Binder substitutions against an archaeal methyltransferase type 11 domain protein

The target is the methyltransferase type 11 domain-containing protein from Archaea, possibly shown here as one domain of a longer chain. Its sequence: MAPSFSDGHSKMYKPLNLKSEDHILEVGVGTGISLTNIPDFVKVDAIDYSEPMLVKARKRQEKGDFAAQINFQQMDAHALEFGNNQFDHSVVAHTLAVVAEPEVVLKEIMRVTKPSGLIVIVNHYKGRKGIIGTLWNPFRKRLGLGKHVDFKQVIEKCGLELLSEERVNRFTTHSKMLVCKVP

The binder is a 90-residue minibinder made of helices. Its starting sequence: SEFEELLKNVPEELKPIMRKAKKFTELAVEVGLGHPGGAESASFQQKEYLRNMAYDIQDDLLEVIDYYPDFEEEMEEIIADMQVILDRLQ

Predicted starting complex, target first:
């Protein structure tokens, strides 16, 4: 195994101290990298806006890559199709940095997460990037996608309690993990 | 060019994908996709061409992503970024 791969994704469930029958929402699941280490005693609803990424994630599920029970849905995080207080915890992987309205998305995640539940946010921070990111970043900026998002400010404006902040390193990227508590 | 110099350090299979992403960006910016709601001046044919190119980039990346785990997160970022631009093309 190449353990430096997916370190940020594999670590983002660790703060949750998962218990039997916990129901977790993952927002921005992509191709499902983060799901490979989740135990079989939890349920996960995993959403992404990109149907092509979900097609790949579902193929990984068909191959038996995931132990947990996972339901994949295409969904816009600005208007989650879930009920209030439905999830014990929620995890957001990098999505908040690229959505049009990060405060709206975070408030929707808060709405569907139970009070005292945790929201874990994993995002890039400025640091060393691999060659693909180095090539792509100037084009991201020209497309208006490189905007700065002050995640601590978004968390504060939404009324979340920030419990911890940890830097997590990946092989070619650097990410920050923010653990928050729903009031 | 600076882009081509950096490409020398990219696996051969990924180079045409990154060139396509560069070309996509140049065309998209030209028609105003550098911000939300900016594509109002693009013709139907320009929008359709860009939409198809964005889908192609996503498909290309998804096909190879399992073979390049070192770049998996970076490739997912490009796929997600393409989706944002696709939304601007609606």
């Amino acid at each position: 195994m190449a353990p430096s791969f997916s370190d940020g994704h594999s670590k983002m469930y660790k703060p949750l101290n998962l218990k039997s029958e916990d129901h977790i929402l993952e927002v921005g699941v992509g191709t499902g990298i983060s799901l490979t280490n989740i135990p079989d005693f939890v349920k996960v609803d995993a959403i992404d806006y990109s149907e092509p990424m979900l097609v790949k994630a579902r193929k990984r599920q068909e191959k038996g890559d995931f132990a947990a029970q996972i339901n994949f849905q295409q969904m816009d995080a600005h208007a989650l199709e879930f009920g209030n207080n439905q999830f014990d915890h929620s995890v957001v992987a990098h999505t908040l940095a690229v959505v049009a309205e990060p405060e709206v998305v975070l408030k929707e995640i808060m709405r569907v997460t139970k009070p005292s539940g945790l929201i874990v946010i994993v995002n890039h921070y400025k640091g060393r990037k691999g060659i693909i990111g180095t090539l792509w970043n100037p084009f991201r900026k020209r497309l208006g996608l490189g905007k700065h998002v002050d995640f601590k400010q978004v968390i504060e404006k939404c009324g979340l309690e920030l419990l911890s902040e940890e830097r997590v390193n990946r092989f070619t990227t650097h990410s920050k993990m923010l653990v928050c508590k729903v009031p | 060019s600076e882009f081509e110099e950096l490409l020398k350090n990219v696996p051969e299979e990924l180079k045409p994908i990154m060139r396509k992403a560069k070309k996509f960006t140049e065309l998209a910016v030209e028609v105003g996709l550098g911000h939300p709601g900016g594509a109002e001046s693009a013709s139907f044919q320009q929008k359709e061409y860009l939409r198809n190119m964005a889908y192609d980039i996503q498909d290309d990346l998804l096909e190879v992503i399992d073979y390049y785990p070192d770049f998996e997160e970076e490739m997912e970022e490009i796929i997600a970024d393409m989706q944002v631009i696709l939304d601007r093309l609606q």

Every structure and every binding effect described here is computed by a model; none is measured in the laboratory.

The site on the target combines greasy and charged surface. One part is the stretch I131, I132, L135, W136 and F139, with L143 and L145 close by. Another is a basic group, K56, R60 and K63, joined elsewhere by R140 and R142. Smaller patches lie around F5 and I33, around Y49 and S50, and at M53. In the starting model, the binder's helices 1 and 2 cover much of the greasy stretch with F3, L6, M18, A21 and T25. Helix 4 supplies many of the polar contacts: the binder's E72 pairs with the target's R60, E77 and D81 with R140, and E76 hydrogen-bonds to T31. D66, on helix 3, pairs with K56 and R60.

The first mutant carries V29->Y on helix 2 and L62->I on helix 3. Predicted affinity for the target after V29->Y and L62->I is about unchanged, so the parent sequence stays as it is. Y29 rests against the target's R142, as V29 does. I62 keeps P52 and adds M53 and K56, with a hydrogen bond from its own backbone to K56. Elsewhere, E76 loses its hydrogen bond to the backbone of T31, and D87 loses its packing on Y49. The gains and losses may roughly cancel.

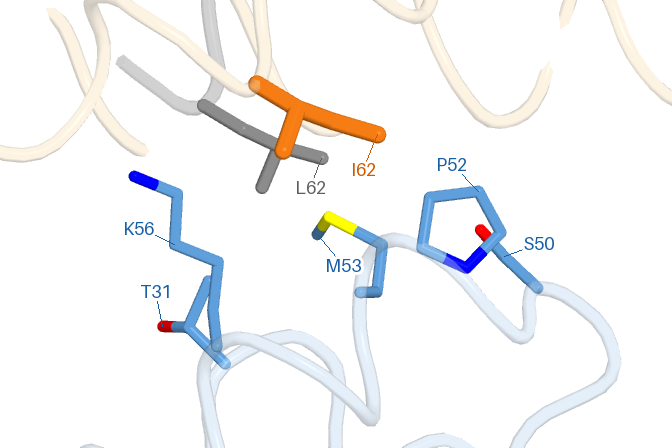
Close-up of L62->I near the target's T31, S50, P52, M53 and K56, with the old side chain in gray, the new one in orange and the target's residues in blue. Here and below, any dashes link polar atoms that lie close in one sampled model; the text counts only contacts that most of the models share.

The next mutant combines M18->S and K22->I on helix 2 with I65->L on helix 3. Predicted binding with M18->S, K22->I and I65->L worsens greatly, and the parent sequence is kept. In the parent, M18 sits on the target's I132 and L135, K22 lies along F139, and I65 only brushes K56. The model settles on no reliable placement for the mutant, so no new contacts can be read. Serine is small and polar, which probably suits the greasy spot under position 18 poorly, but the three substitutions are not separated.

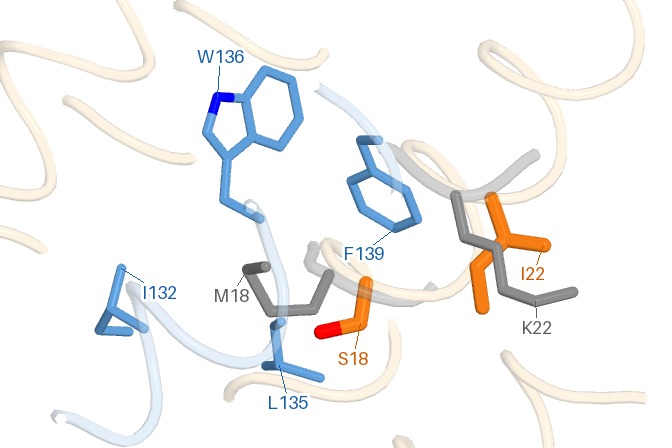
Close-up of M18->S and K22->I near the target's I132, L135, W136 and F139.

Another mutant has A28->E on helix 2 and I85->N on helix 4. If A28->E and I85->N are engineered into this binder, the target is predicted to find it a much looser partner, so neither is carried forward. A28 lies at the edge of the target's L143, while I85 packs against both L143 and L145. The mutant's pose is too uncertain to show what replaces those contacts. Putting a charged and a polar side chain beside two leucines is a likely cost, though their shares cannot be told apart.

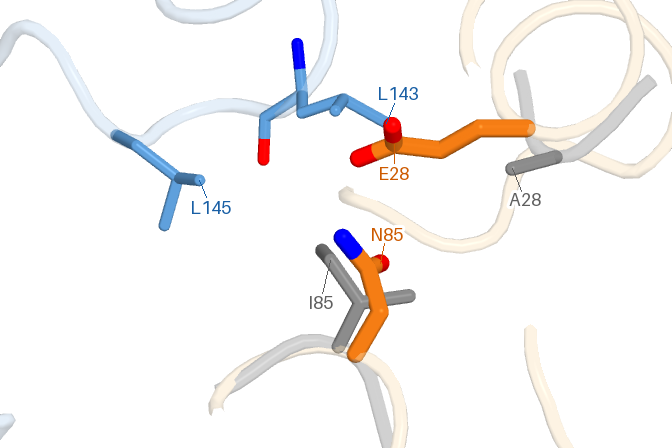
Close-up of A28->E and I85->N near the target's L143 and L145, with the variant laid onto the earlier design's pose.

On helix 4, I79->V trims a side chain that rests on the target's M53. The binder is altered by I79->V, and its predicted grip on the target is thereby tightened. V79 joins the parent sequence. The listed contact is the same before and after, packing on M53, so the contacts do not explain the gain. A slightly smaller side chain may simply fit better here.

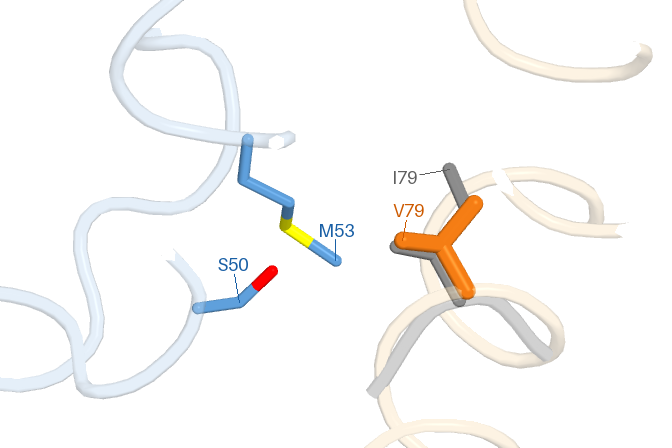
Close-up of I79->V near the target's S50 and M53.

E72->K reverses the charge at the start of helix 4. Given E72->K, the model expects binding that is diminished, and E72 stays in the parent sequence. E72 packs on the target's I33 and forms a salt bridge with R60. K72 holds no lasting contact with the target, and the nearby D66 loses its salt bridge with K63. A positive side chain near the target's basic residues is probably repelled.

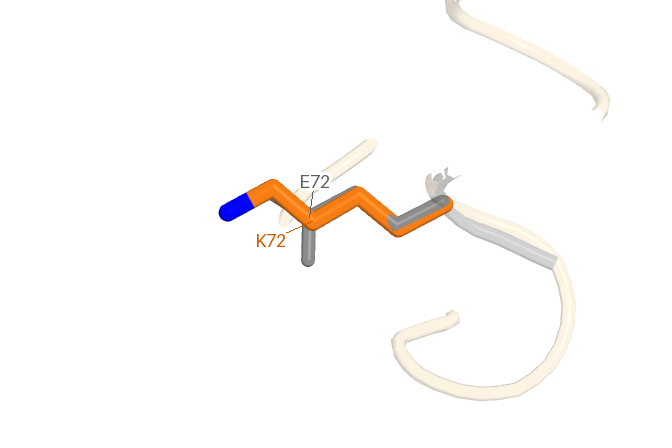
Close-up of E72->K, with the old binder laid onto the new pose and no target residue close enough to be drawn.

The following mutant pairs L6->E on helix 1 with K22->R on helix 2. Predicted affinity for the target after L6->E and K22->R is about unchanged, and the parent sequence stands. L6 touches the target's I131 and L135; E6 keeps only L135. R22 lies on F139 just as K22 does. Losing part of a greasy contact seems to be tolerated at position 6, at least in this pairing.

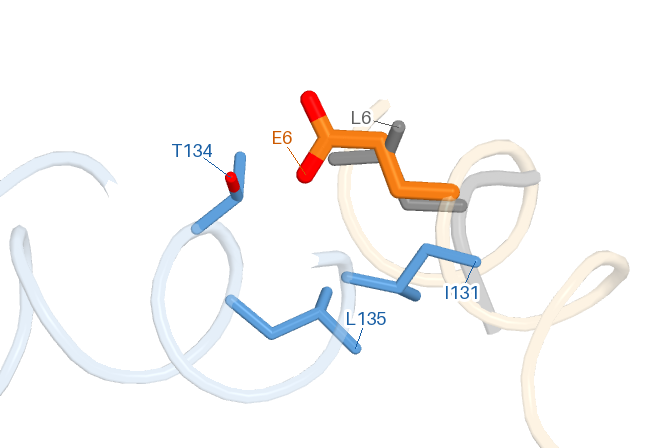
Close-up of L6->E near the target's I131, T134 and L135.

L33->K, in the loop after helix 2, is tried together with Q83->E on helix 4. Predicted binding with L33->K and Q83->E worsens, so both are dropped. L33 only grazes the target's L143, and K33 makes no lasting contact. Q83 packs on Y49 and S50, whereas E83 merely skims M1. The whole pose shifts too: F24 gains L143, but N9 loses I131 and D66 loses its salt bridges with R60 and K63. The loss of those charge pairs is a plausible cause, though the pair of substitutions leaves its origin open.

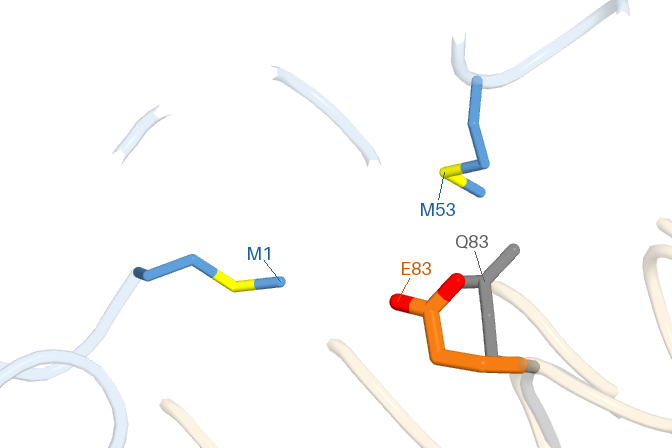
Close-up of Q83->E near the target's M1 and M53, with the old binder laid onto the new pose.

The next mutant has Y55->K on helix 3 and I85->L on helix 4. If Y55->K and I85->L are engineered into this binder, the target is predicted to find it a tighter partner, and both enter the parent sequence. Position 55 has no lasting contact with the target either way. L85 packs on L143 and L145, as I85 does. Leucine is as greasy as isoleucine but differently shaped, which may suit this spot; the contacts alone do not show why the prediction rises.

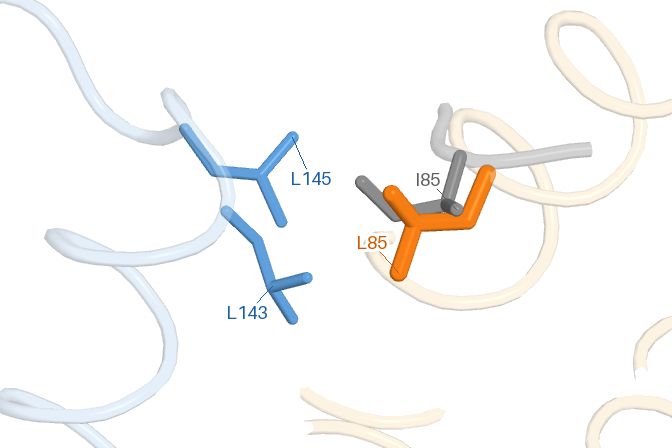
Close-up of I85->L near the target's L143 and L145.

Three substitutions come together in the next mutant: K22->F on helix 2, G34->T in the loop that follows, and E72->L on helix 4. The binder is altered by K22->F, G34->T and E72->L, and its predicted grip on the target is thereby tightened. All three join the parent sequence. F22 puts an aromatic ring against the target's F139, where K22 lay before. T34, like G34, only grazes R142, L143 and G144. L72 gives up the salt bridge with R60 but packs on both F5 and I33, and E76 gains M53. Greasy contact appears to outweigh the lost charge pair, although the three changes are not tested singly.

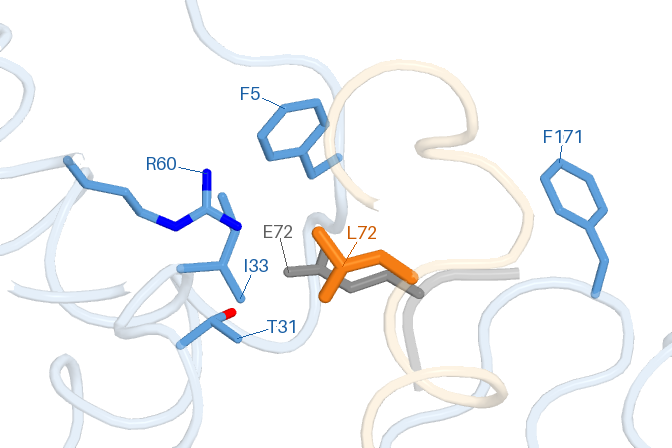
Close-up of E72->L near the target's F5, T31, I33, R60 and F171.

Q83->F places a large aromatic side chain on helix 4. Given Q83->F, the model expects binding that is greatly diminished, and Q83 remains. In the parent, Q83 packs on the target's Y49 and S50 and hydrogen-bonds to S50. F83 retains only Y49. Around it, D87 loses its packing on Y49 and its hydrogen bond to that residue, and E76 loses M53. The ring probably crowds out a small polar network that the amide fits.

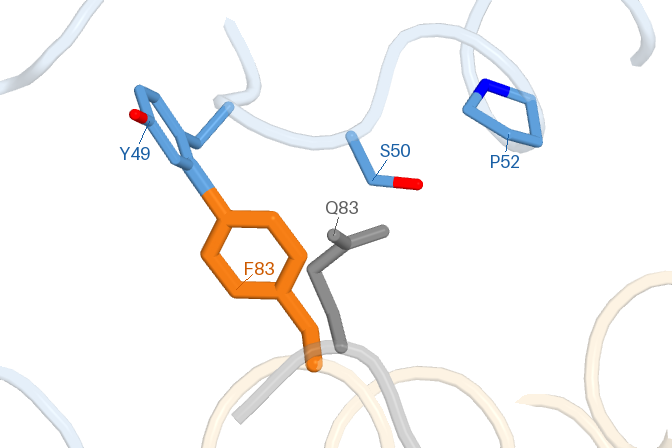
Close-up of Q83->F near the target's Y49, S50 and P52.

N9->L exchanges a polar side chain on helix 1 for a greasy one. Predicted affinity for the target after N9->L is about unchanged, and N9 is kept. Both side chains pack on the target's I131. T25 gains R142 and L62 gains M53, yet the prediction barely moves, so these extra contacts seem to add little.

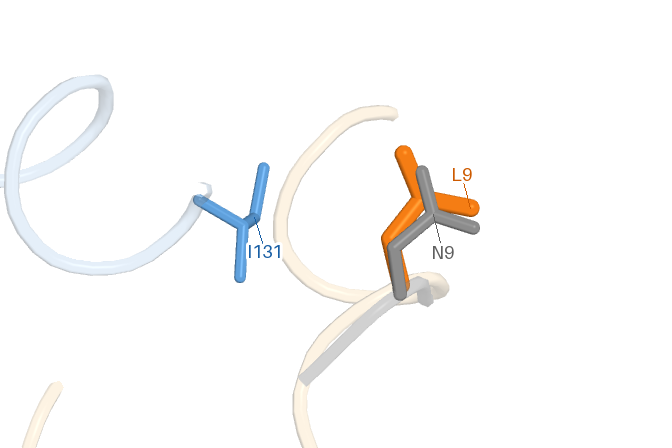
Close-up of N9->L near the target's I131.

E5->K reverses a charge on helix 1. Predicted binding with E5->K holds at about the same level, and the parent sequence is unaltered. Neither E5 nor K5 has a lasting contact with the target, which fits the small effect.

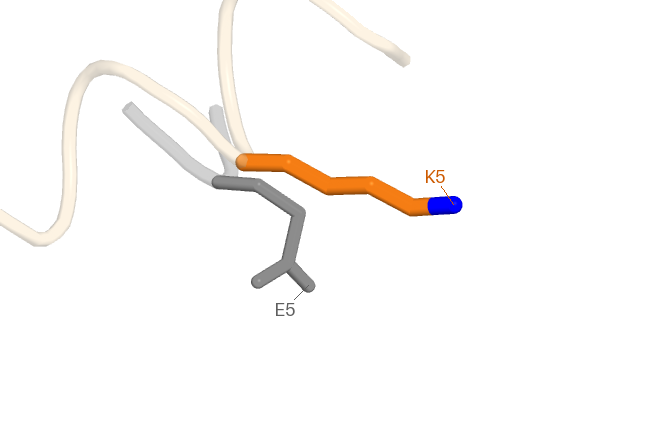
Close-up of E5->K, with no target residue close enough to be drawn.

L6->K on helix 1 is then combined with V79->I on helix 4, which restores the starting residue at position 79. If L6->K and V79->I are engineered into this binder, the target is predicted to find it a looser partner, so both are left out. L6 packs on the target's I131, T134 and L135, and K6 keeps only L135. I79 stays on M53, as V79 does. Lost greasy contact at position 6 may contribute, but so may the return of isoleucine, and this mutant cannot separate them.

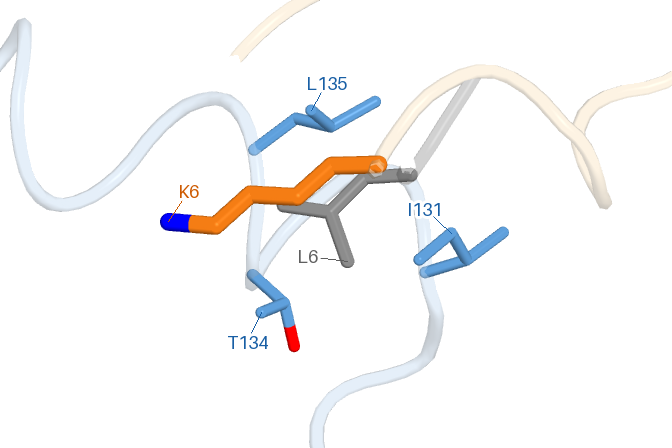
Close-up of L6->K near the target's I131, T134 and L135.

The next mutant carries D66->E on helix 3, F71->Y in the loop before helix 4, and E74->V on helix 4. The binder is altered by D66->E, F71->Y and E74->V, and its predicted grip on the target is thereby greatly loosened. The parent sequence is retained. D66 holds salt bridges with K56 and R60, while the longer E66 only skims K63. Y71 keeps I131 and I132. V74 keeps I132 but loses G130, G133 and the hydrogen bond to the backbone of G133. Q83 also loses S50. The lost charge pairs and hydrogen bond are likely causes, with their shares unknown.

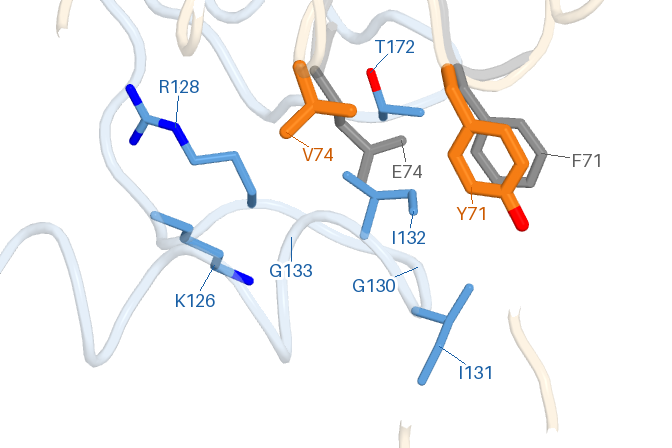
Close-up of E74->V and F71->Y near the target's K126, R128, G130, I131, I132, G133 and T172.

D70->E lengthens an acidic side chain in the loop before helix 4. Given D70->E, the model expects binding that is about unaltered, and D70 stays. D70 has no lasting contact with the target in the parent. E70 gains a hydrogen bond from its own backbone to T172, which seems to be worth little here.

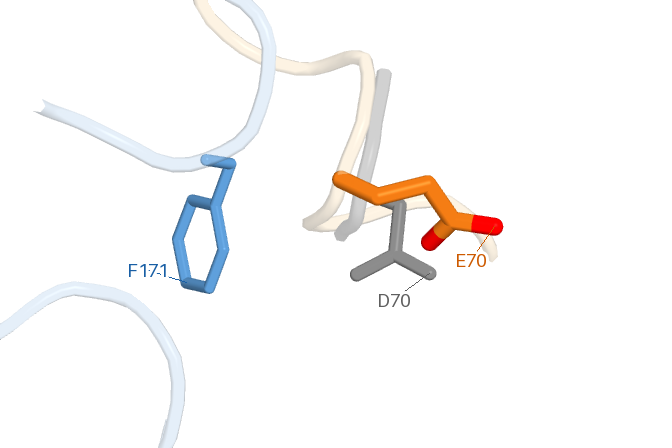
Close-up of D70->E near the target's F171.

Another mutant joins V10->K, in the loop after helix 1, with F22->M on helix 2 and L85->V on helix 4. Predicted affinity for the target after V10->K, F22->M and L85->V is reduced, and none is adopted. K10 keeps I131 but loses I132. M22 still packs on F139. V85 only grazes L143 and L145, where L85 packs firmly. Nearby, L6 and N9 lose I131 and M18 loses I132, while E74 gains a hydrogen bond to the backbone of I132. Thinner greasy contact is the probable reason, without a single culprit.

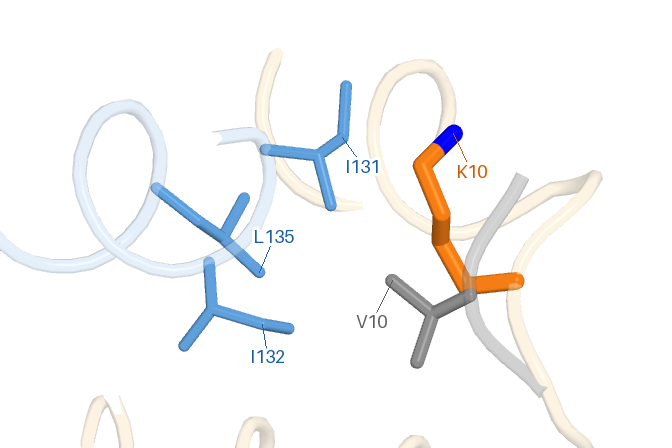
Close-up of V10->K near the target's I131, I132 and L135.

L6->I on helix 1 is tested with L14->A and A21->L on helix 2. Predicted binding with L6->I, L14->A and A21->L holds at about the same level, and the parent sequence is kept. I6 retains I131 and L135 but loses T134. Position 14 only skims I132 either way, and position 21 packs on W136 either way. N9 loses I131 and V10 loses I132, while E74 gains a hydrogen bond to the backbone of I132. These shifts may offset one another.

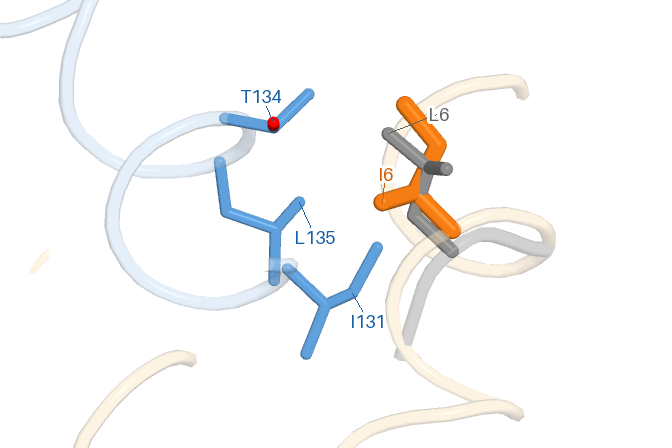
Close-up of L6->I near the target's I131, T134 and L135.

A further mutant combines L6->K and N9->L, both on helix 1. If L6->K and N9->L are engineered into this binder, the target is predicted to find it an essentially unchanged partner, and the parent sequence remains. K6 keeps L135 but loses I131 and T134; L9 stays on I131. The greasy side chain at position 9 may make up for what position 6 gives up, though N9->L alone also leaves the prediction about level.

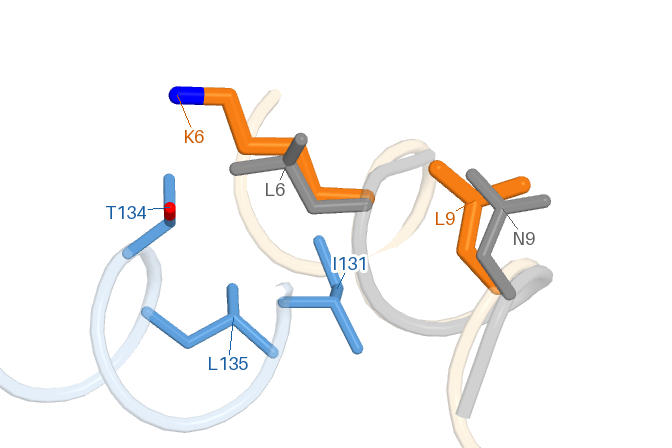
Close-up of L6->K and N9->L near the target's I131, T134 and L135.

The best design overall is therefore the parent sequence as it stands after K22->F, G34->T and E72->L, which also carries I79->V, Y55->K and I85->L. It is predicted to bind far better than the starting design. Its sequence: SEFEELLKNVPEELKPIMRKAFKFTELAVEVGLTHPGGAESASFQQKEYLRNMAKDIQDDLLEVIDYYPDFLEEMEEIVADMQVLLDRLQ

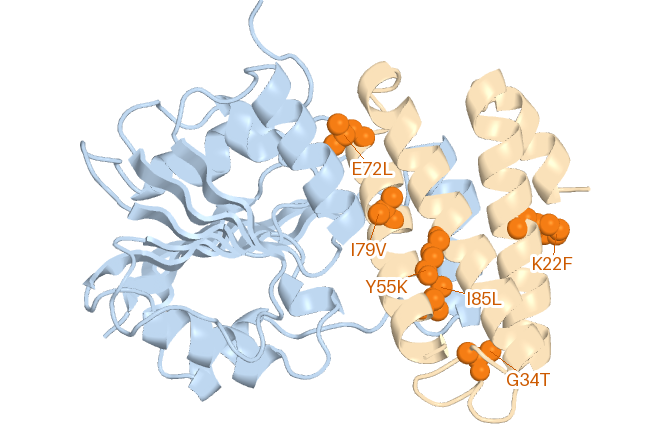
The whole final complex, with the target in pale blue, the binder in pale orange and the side chains that differ from the start shown as orange spheres.

What the predictions favor for this target is a binder that is greasy where the target is greasy and acidic where it is basic. At position 85, beside L143 and L145, leucine is the favored choice; the mutants with asparagine or valine there do worse, though each carries other changes. At position 22, facing F139, phenylalanine belongs to a favorable set, while lysine and arginine look interchangeable. At position 72, a leucine reaching F5 and I33 appears in that same set, and lysine is disfavored. At position 79, over M53, valine is favored over isoleucine when tested alone.

The polar contacts deserve equal care. Q83 is best left as glutamine beside Y49 and S50: phenylalanine alone is strongly disfavored, and glutamate does poorly alongside L33->K. D66, facing K56 and R60, and E74, near G130 and G133, are prudent to keep, since the mutant that changes both is much worse, although F71->Y is also present. E77 and D81, which pair with R140, are never varied, so their value is only inferred from their contacts.

Positions 5, 9 and 70 tolerate the single substitutions tried and offer little predicted gain. Position 6 accepts several side chains in combination, so its greasy contact seems less critical than it looks. The things to avoid are positive charge near the target's basic residues at position 72, bulk that disturbs the polar contacts around Y49, and, more tentatively, polar replacements at positions 18 and 85.